Substitutions in a minibinder against Campylobacter ribulose-phosphate 3-epimerase

The starting design is a 63-residue minibinder that lays its first two helices across a loop-rich surface of Campylobacter ribulose-phosphate 3-epimerase. All structures and effects on binding described here come from computation, not experiment.

Target sequence: MIDKKFSASMVCSSFVDLKETIEILNSNVHLFHIDMMDNHFVYNLGLSYDQINEIRTFSRLPFDFHIMMNDPCKVIERDIIKSGDMVSIHMDSVFNFTEIAEKIKGIGAKVLLAINPLSPTKSIELVYDLIDGVNYLTVNPGYASQTQLSIAQEQAKNIGILLSKYENKDFIFEVDGNMSLKNIEIFSKFGANHFVLGTSSIFPNHCLDKERLAQLTNL

Starting binder sequence: MFERFRRLDAEEVRLMERYLRREGDEPLAPVYANYLAAKRQYREYGDLSLFEENIAFLRRALA

Near the binder's N-terminus, F2 and F5 rest on target Y43. Further along helix 1, binder V13, M16, E17 and L20 cover a nonpolar patch formed by target L118, L149 and I151. From helix 2, binder D25 hydrogen-bonds to target T121, and binder Y32 lies against target L118 to P120. Each variant is compared with the baseline, the best design up to that point, and all substitutions are in the binder.

1. Together, R6→P, V13→L and D25→E are predicted to be beneficial, and the variant becomes the baseline. Proline meets target Y43, where arginine had no stable partner. Leucine reaches target N140 in place of valine's contact with L149. The longer glutamate keeps the hydrogen bonds to target T121 and also leans against it. The added packing may outweigh the loss of hydrogen bonds to the backbone of target S150 and I151, though no single substitution can be credited.

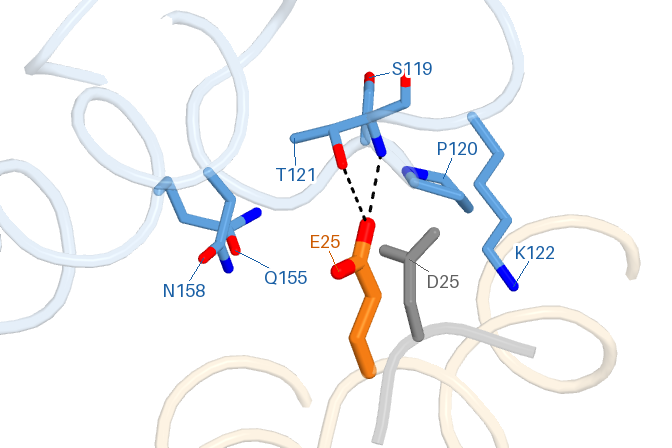
D25→E beside target P120 and T121, with the old side chain in gray, the new one in orange and target residues in blue. Dashes in these pictures mark polar contacts in a single prediction; some don't hold up in repeat predictions, and the text doesn't count them.

2. With F5→V, predicted affinity is higher, and the substitution is kept. In the baseline, phenylalanine no longer holds a steady contact, whereas valine sits against target Y43. Binder D9 moves its hydrogen bond from target Y143 to Y43, and the backbone of binder P6 bonds to target Y143. The smaller side chain probably lets the start of helix 1 settle against both tyrosines.

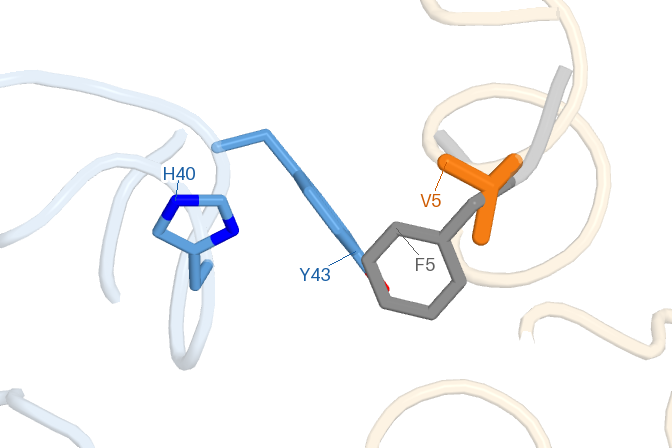
F5→V near target H40 and Y43.

3. L13→D is predicted to be strongly deleterious. Aspartate hydrogen-bonds to target N140 and touches L149, but the binder shifts. Despite a new salt bridge from binder R21 to target E154, binder V5 and P6 lose their hold on the target tyrosines. A charge is plausibly costly to bury beside the nonpolar patch, and leucine stays.

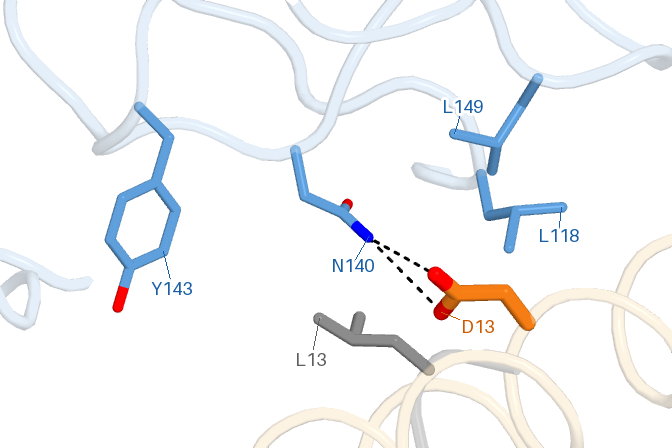
L13→D among target L118, N140, Y143 and L149.

4. Pairing A10→L with E17→L gives much lower predicted affinity, and no reliable bound structure emerges. In the baseline, binder A10 touches target Y143, while binder E17 lies along target L118 and L149 and hydrogen-bonds to S150. Leucine cannot make those bonds and may be too bulky at position 10, so either change could be responsible.

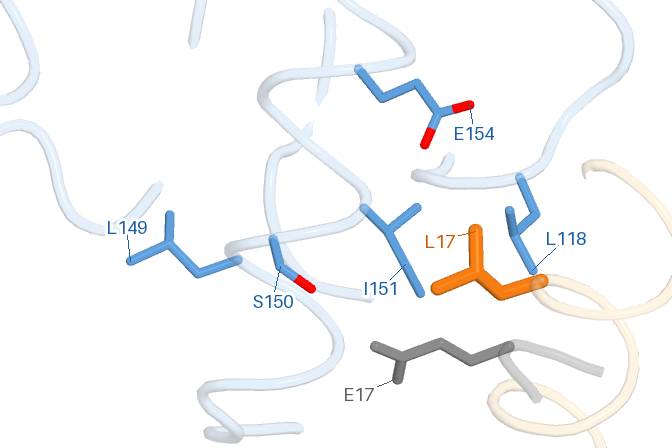
E17→L with target L118, L149, S150 and I151.

5. The combination of V5→M, A10→I and E17→K is also predicted to be highly deleterious, leaving the binder's placement uncertain. It enlarges two small residues that face target Y43 and Y143. It also replaces the carboxylate that accepts hydrogen bonds from target S150 with a positively charged donor, presumably a poor match.

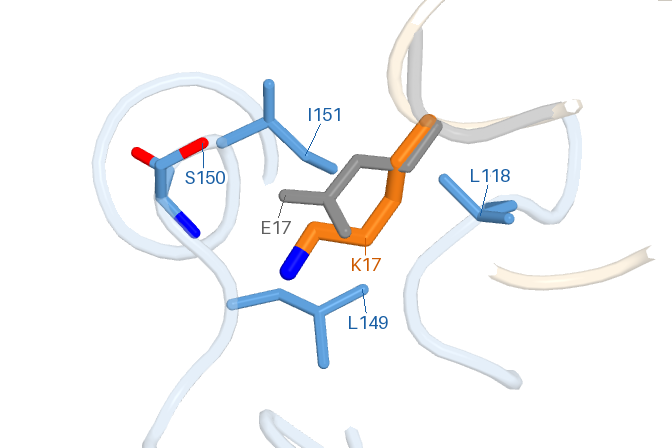
E17→K near target L149 and S150, with the variant superimposed on the baseline pose.

6. Predicted affinity falls sharply with D9→P, E17→D and L20→M. No dependable pose is available, so the reasons are inferred. Proline removes the side chain that bonds to target Y43 and may distort helix 1, aspartate may fall short of target S150, and methionine brings a more flexible chain to target I151.

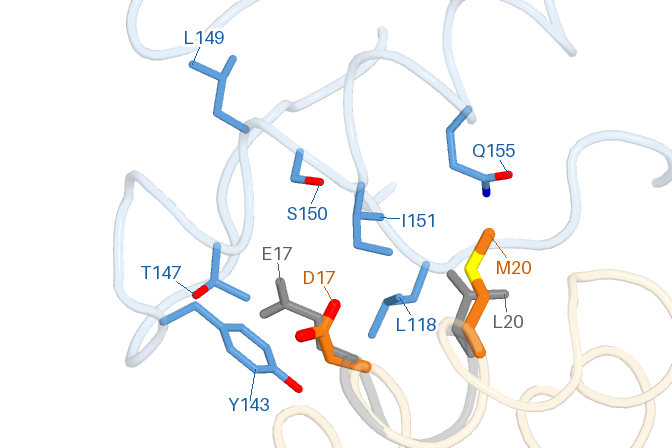
E17→D and L20→M beside target L118, L149, S150 and I151.

7. A variant carrying L13→Y and R21→G has far lower predicted affinity and cannot be placed with confidence. Tyrosine may crowd the space that leucine occupies against target N140. Glycine gives up arginine's hydrogen bond to target S150 and generally makes a helix less stable.

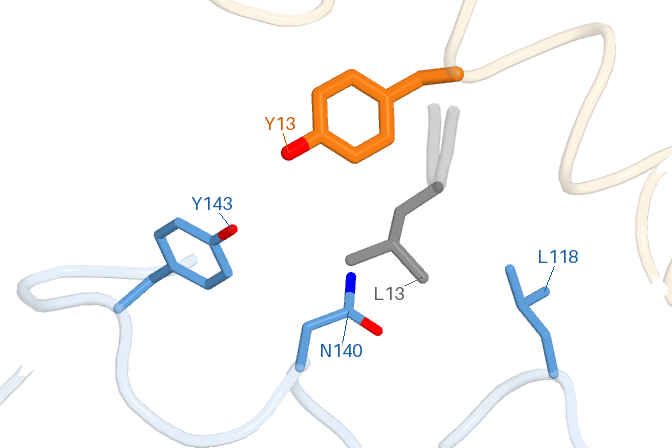
L13→Y near target L118, N140 and Y143, overlaid on the baseline pose.

8. D9→L, E25→D and Y32→F are jointly predicted to be very deleterious, with no well-defined complex. Leucine cannot keep aspartate's hydrogen bond to target Y43, and phenylalanine lacks the hydroxyl that bonds to target N116 and S119. These losses seem likelier causes than the return to D25, which engaged target T121 in the starting design.

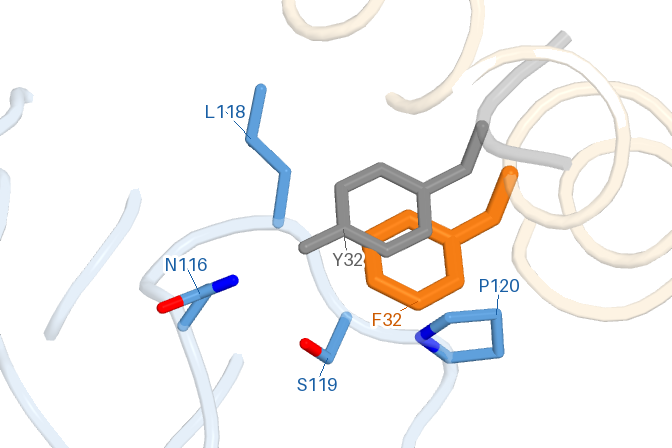
Y32→F against target N116, L118, S119 and P120.

9. L20→I is predicted to be neutral, and the baseline retains leucine. Isoleucine only grazes target I151, on which leucine rests, and binder E25 loses its bond to the backbone of target T121. The position appears to tolerate a nonpolar side chain of equal size but different branching.

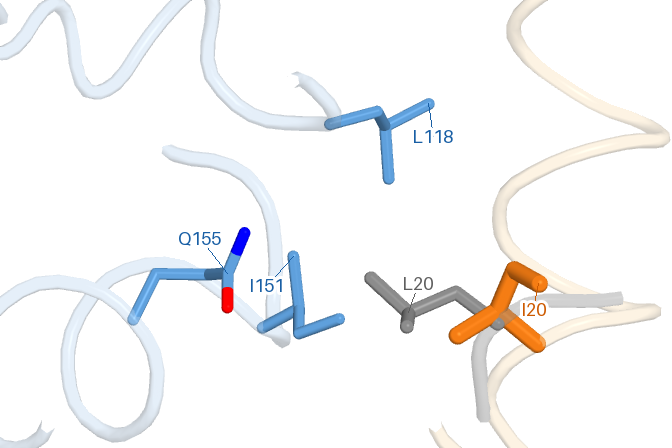
L20→I near target L118, I151 and Q155.

10. When F2→D, D9→A, L13→F and L20→F are combined, predicted affinity is much lower and the binding mode is unresolved. Binder F2 has no stable contact to lose, but alanine removes a hydrogen bond to target Y43. The rigid phenyl rings may also fit poorly where leucines met target N140 and I151.

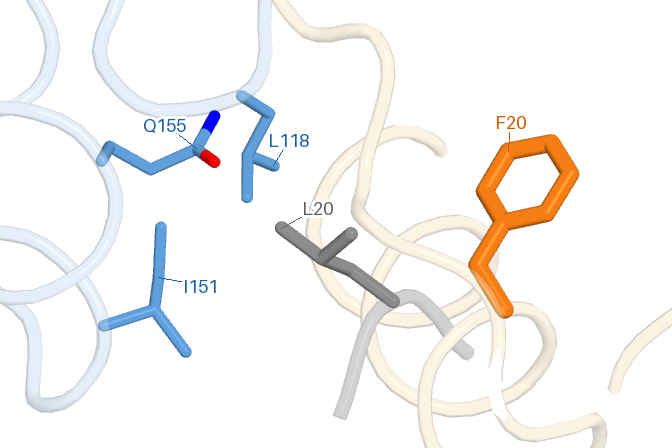
L20→F near target L118, I151 and Q155, placed on the baseline pose.

11. E25→N with R43→S is predicted to be severely deleterious, and the variant finds no convincing pose. In the baseline, these residues hydrogen-bond to target T121 and N70, respectively, from opposite ends of helix 2. Shorter, uncharged replacements may loosen both ends at once.

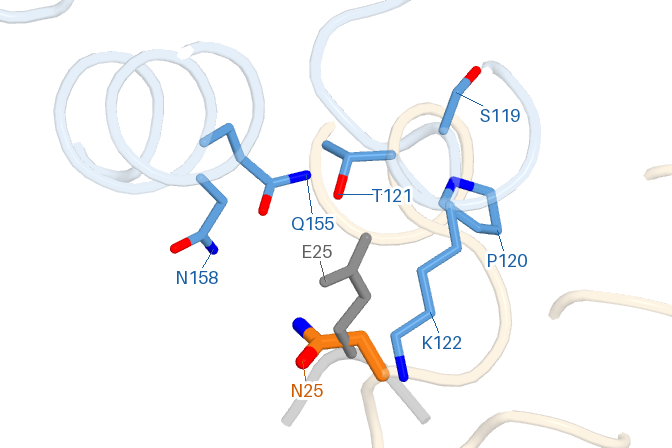
E25→N near target P120, T121 and K122, superimposed on the baseline pose.

12. Introducing V5→R, D9→N and E25→G lowers predicted affinity greatly, and the new contacts cannot be established. The first two alter residues that sit against target Y43, in one case replacing a compact nonpolar group with a long charged one. Glycine removes the side chain that engages target P120 and T121, which could release the start of helix 2.

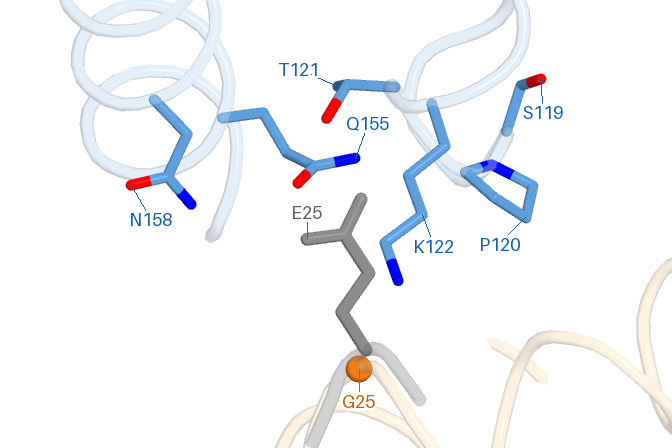
E25→G beside target P120, T121 and K122.

13. For L13→R, R43→K and F51→M, the predicted effect is strongly deleterious, with no trustworthy pose. Arginine brings a charge to position 13, as aspartate did in variant 3. Lysine keeps the charge at position 43 but may not reproduce the bond to target N70. Binder F51, in helix 3, only brushes target Y43, so any effect there might act through the binder's fold.

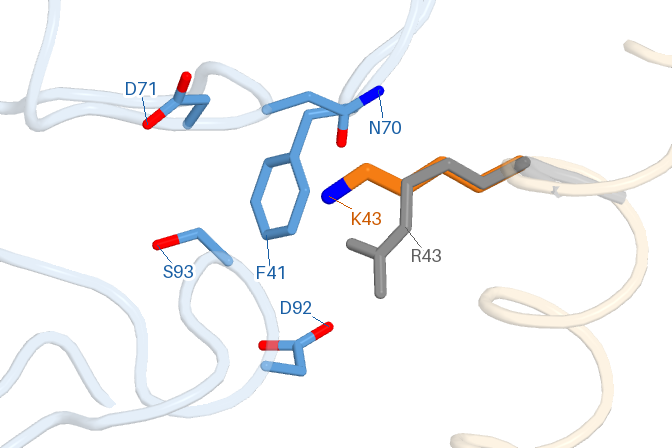
R43→K near target F41, N70 and D92, overlaid on the baseline pose.

14. On its own, A10→M gives lower predicted affinity. Alanine fits against target Y143, whereas methionine finds no lasting contact. Binder E17 slides from target L149 to I151, and binder K39 loses a hydrogen bond to the backbone of target F41. This suggests that there is little room for a long side chain at position 10.

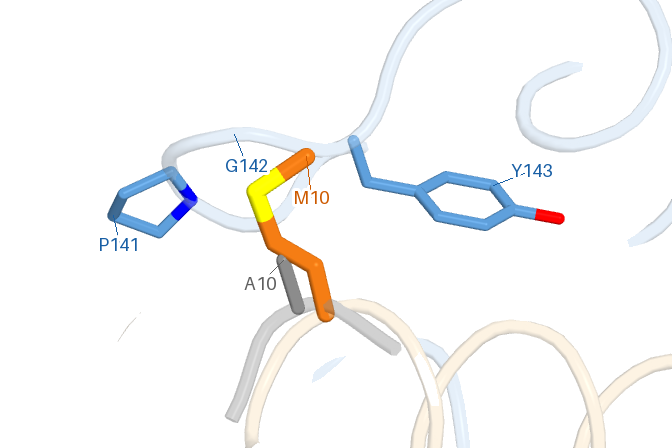
A10→M beside target P141, G142 and Y143.

15. Predicted affinity is far lower with D9→I, A10→I and E17→Q, and the binder has no clear position on the target. The isoleucines remove a hydrogen bond to target Y43 and add bulk beside target Y143. Glutamine keeps glutamate's length but, being uncharged, may accept hydrogen bonds from target S150 less well.

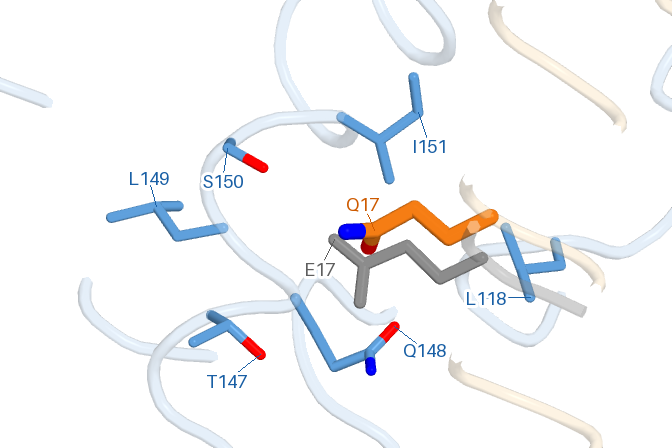
E17→Q with target L118, L149, S150 and I151.

16. The set F2→Y, L13→N, M16→Y and L20→H is predicted to be highly deleterious and yields no reliable complex. The last three replace nonpolar side chains that lie against target N140, L118 and I151, respectively. More polar or ring-bearing groups probably disrupt this face of helix 1. The baseline remains variant 2.

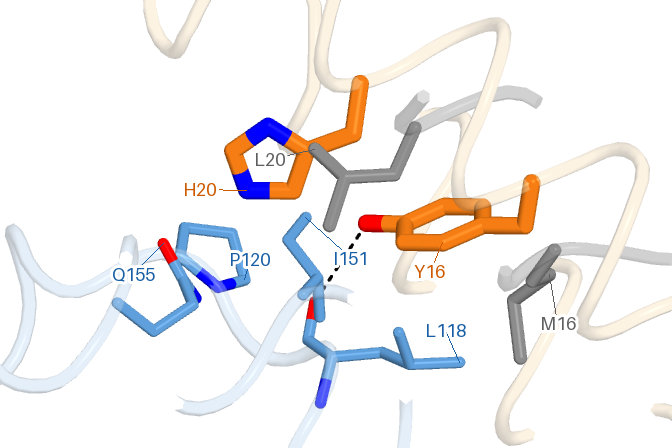
L20→H and M16→Y near target L118, P120, I151 and Q155.

17. E3→R and Y45→D are together predicted to be beneficial, and both are carried forward. Arginine lightly touches target N39 and Y43, where glutamate had no steady partner, and neither residue at position 45 holds a target contact. Binder E17 also loses its bond to the backbone of target S150, so the contacts do not readily explain the gain.

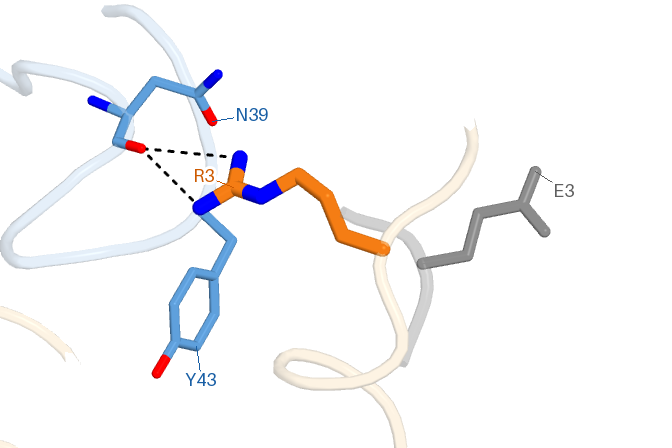
E3→R beside target N39 and Y43.

18. With A10→G, E23→Y, P27→A and L28→N, predicted affinity is higher, and all four are kept. Glycine exchanges alanine's packing for a backbone hydrogen bond to target Y143. Asparagine bonds to the backbone of target L118, a residue that leucine only skimmed. Positions 23 and 27 make no stable target contact before or after. Binder E17 regains its bond to the backbone of target S150, and binder L20 and E25 add packing against target L118 and T121, respectively. Both helices appear to seat more closely, although the individual contributions cannot be separated.

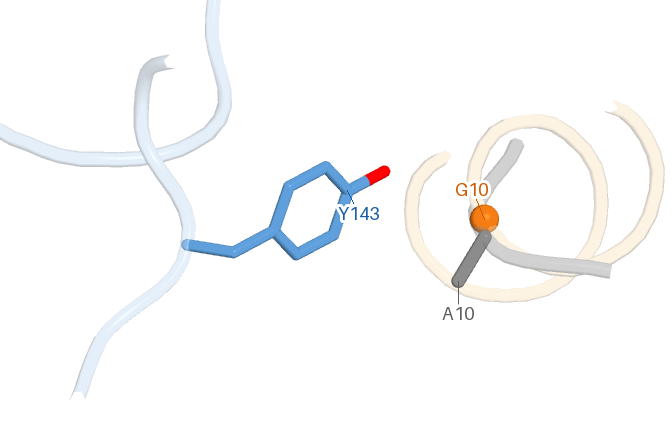
A10→G next to target Y143.

Variant 18 is the best design overall, with a confidently modelled interface and much higher predicted affinity than the starting design. It accumulates the substitutions of variants 1, 2, 17 and 18.

Final binder sequence: MFRRVPRLDGEELRLMERYLRRYGEEANAPVYANYLAAKRQYREDGDLSLFEENIAFLRRALA

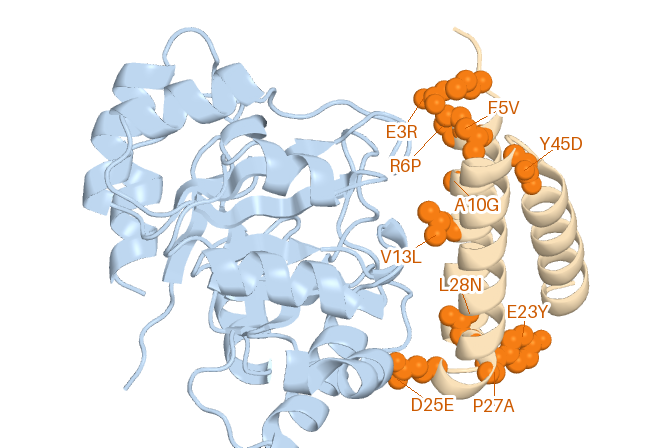
The final complex, with the target in pale blue, the binder in pale orange and side chains that differ from the start as orange spheres.

Against this target, the predictions favor a nonpolar helical face bordered by hydrogen bonds to the target's loops. At target Y43 and Y143, they favor compact binder residues: V5, P6, a hydrogen-bonding D9, and glycine or alanine at position 10. Binder L13, M16 and L20 supply medium-sized nonpolar side chains for target N140, L118 and I151, with isoleucine tolerated at position 20, while binder E17 and R21 bond to target S150. Along helix 2, the favored side chains are polar and able to reach their partners: binder E25 to target T121, N28 to the target L118 backbone, Y32 to target N116, K39 to the target F41 backbone, and R43 to target N70.

Single substitutions argue most directly against phenylalanine at binder position 5, methionine at 10 and aspartate at 13. Every variant that replaces binder D9, E17 or R43, or shortens E25, also has much lower predicted affinity. Those changes always come with others, so the predictions favor keeping these residues without showing that any one is indispensable.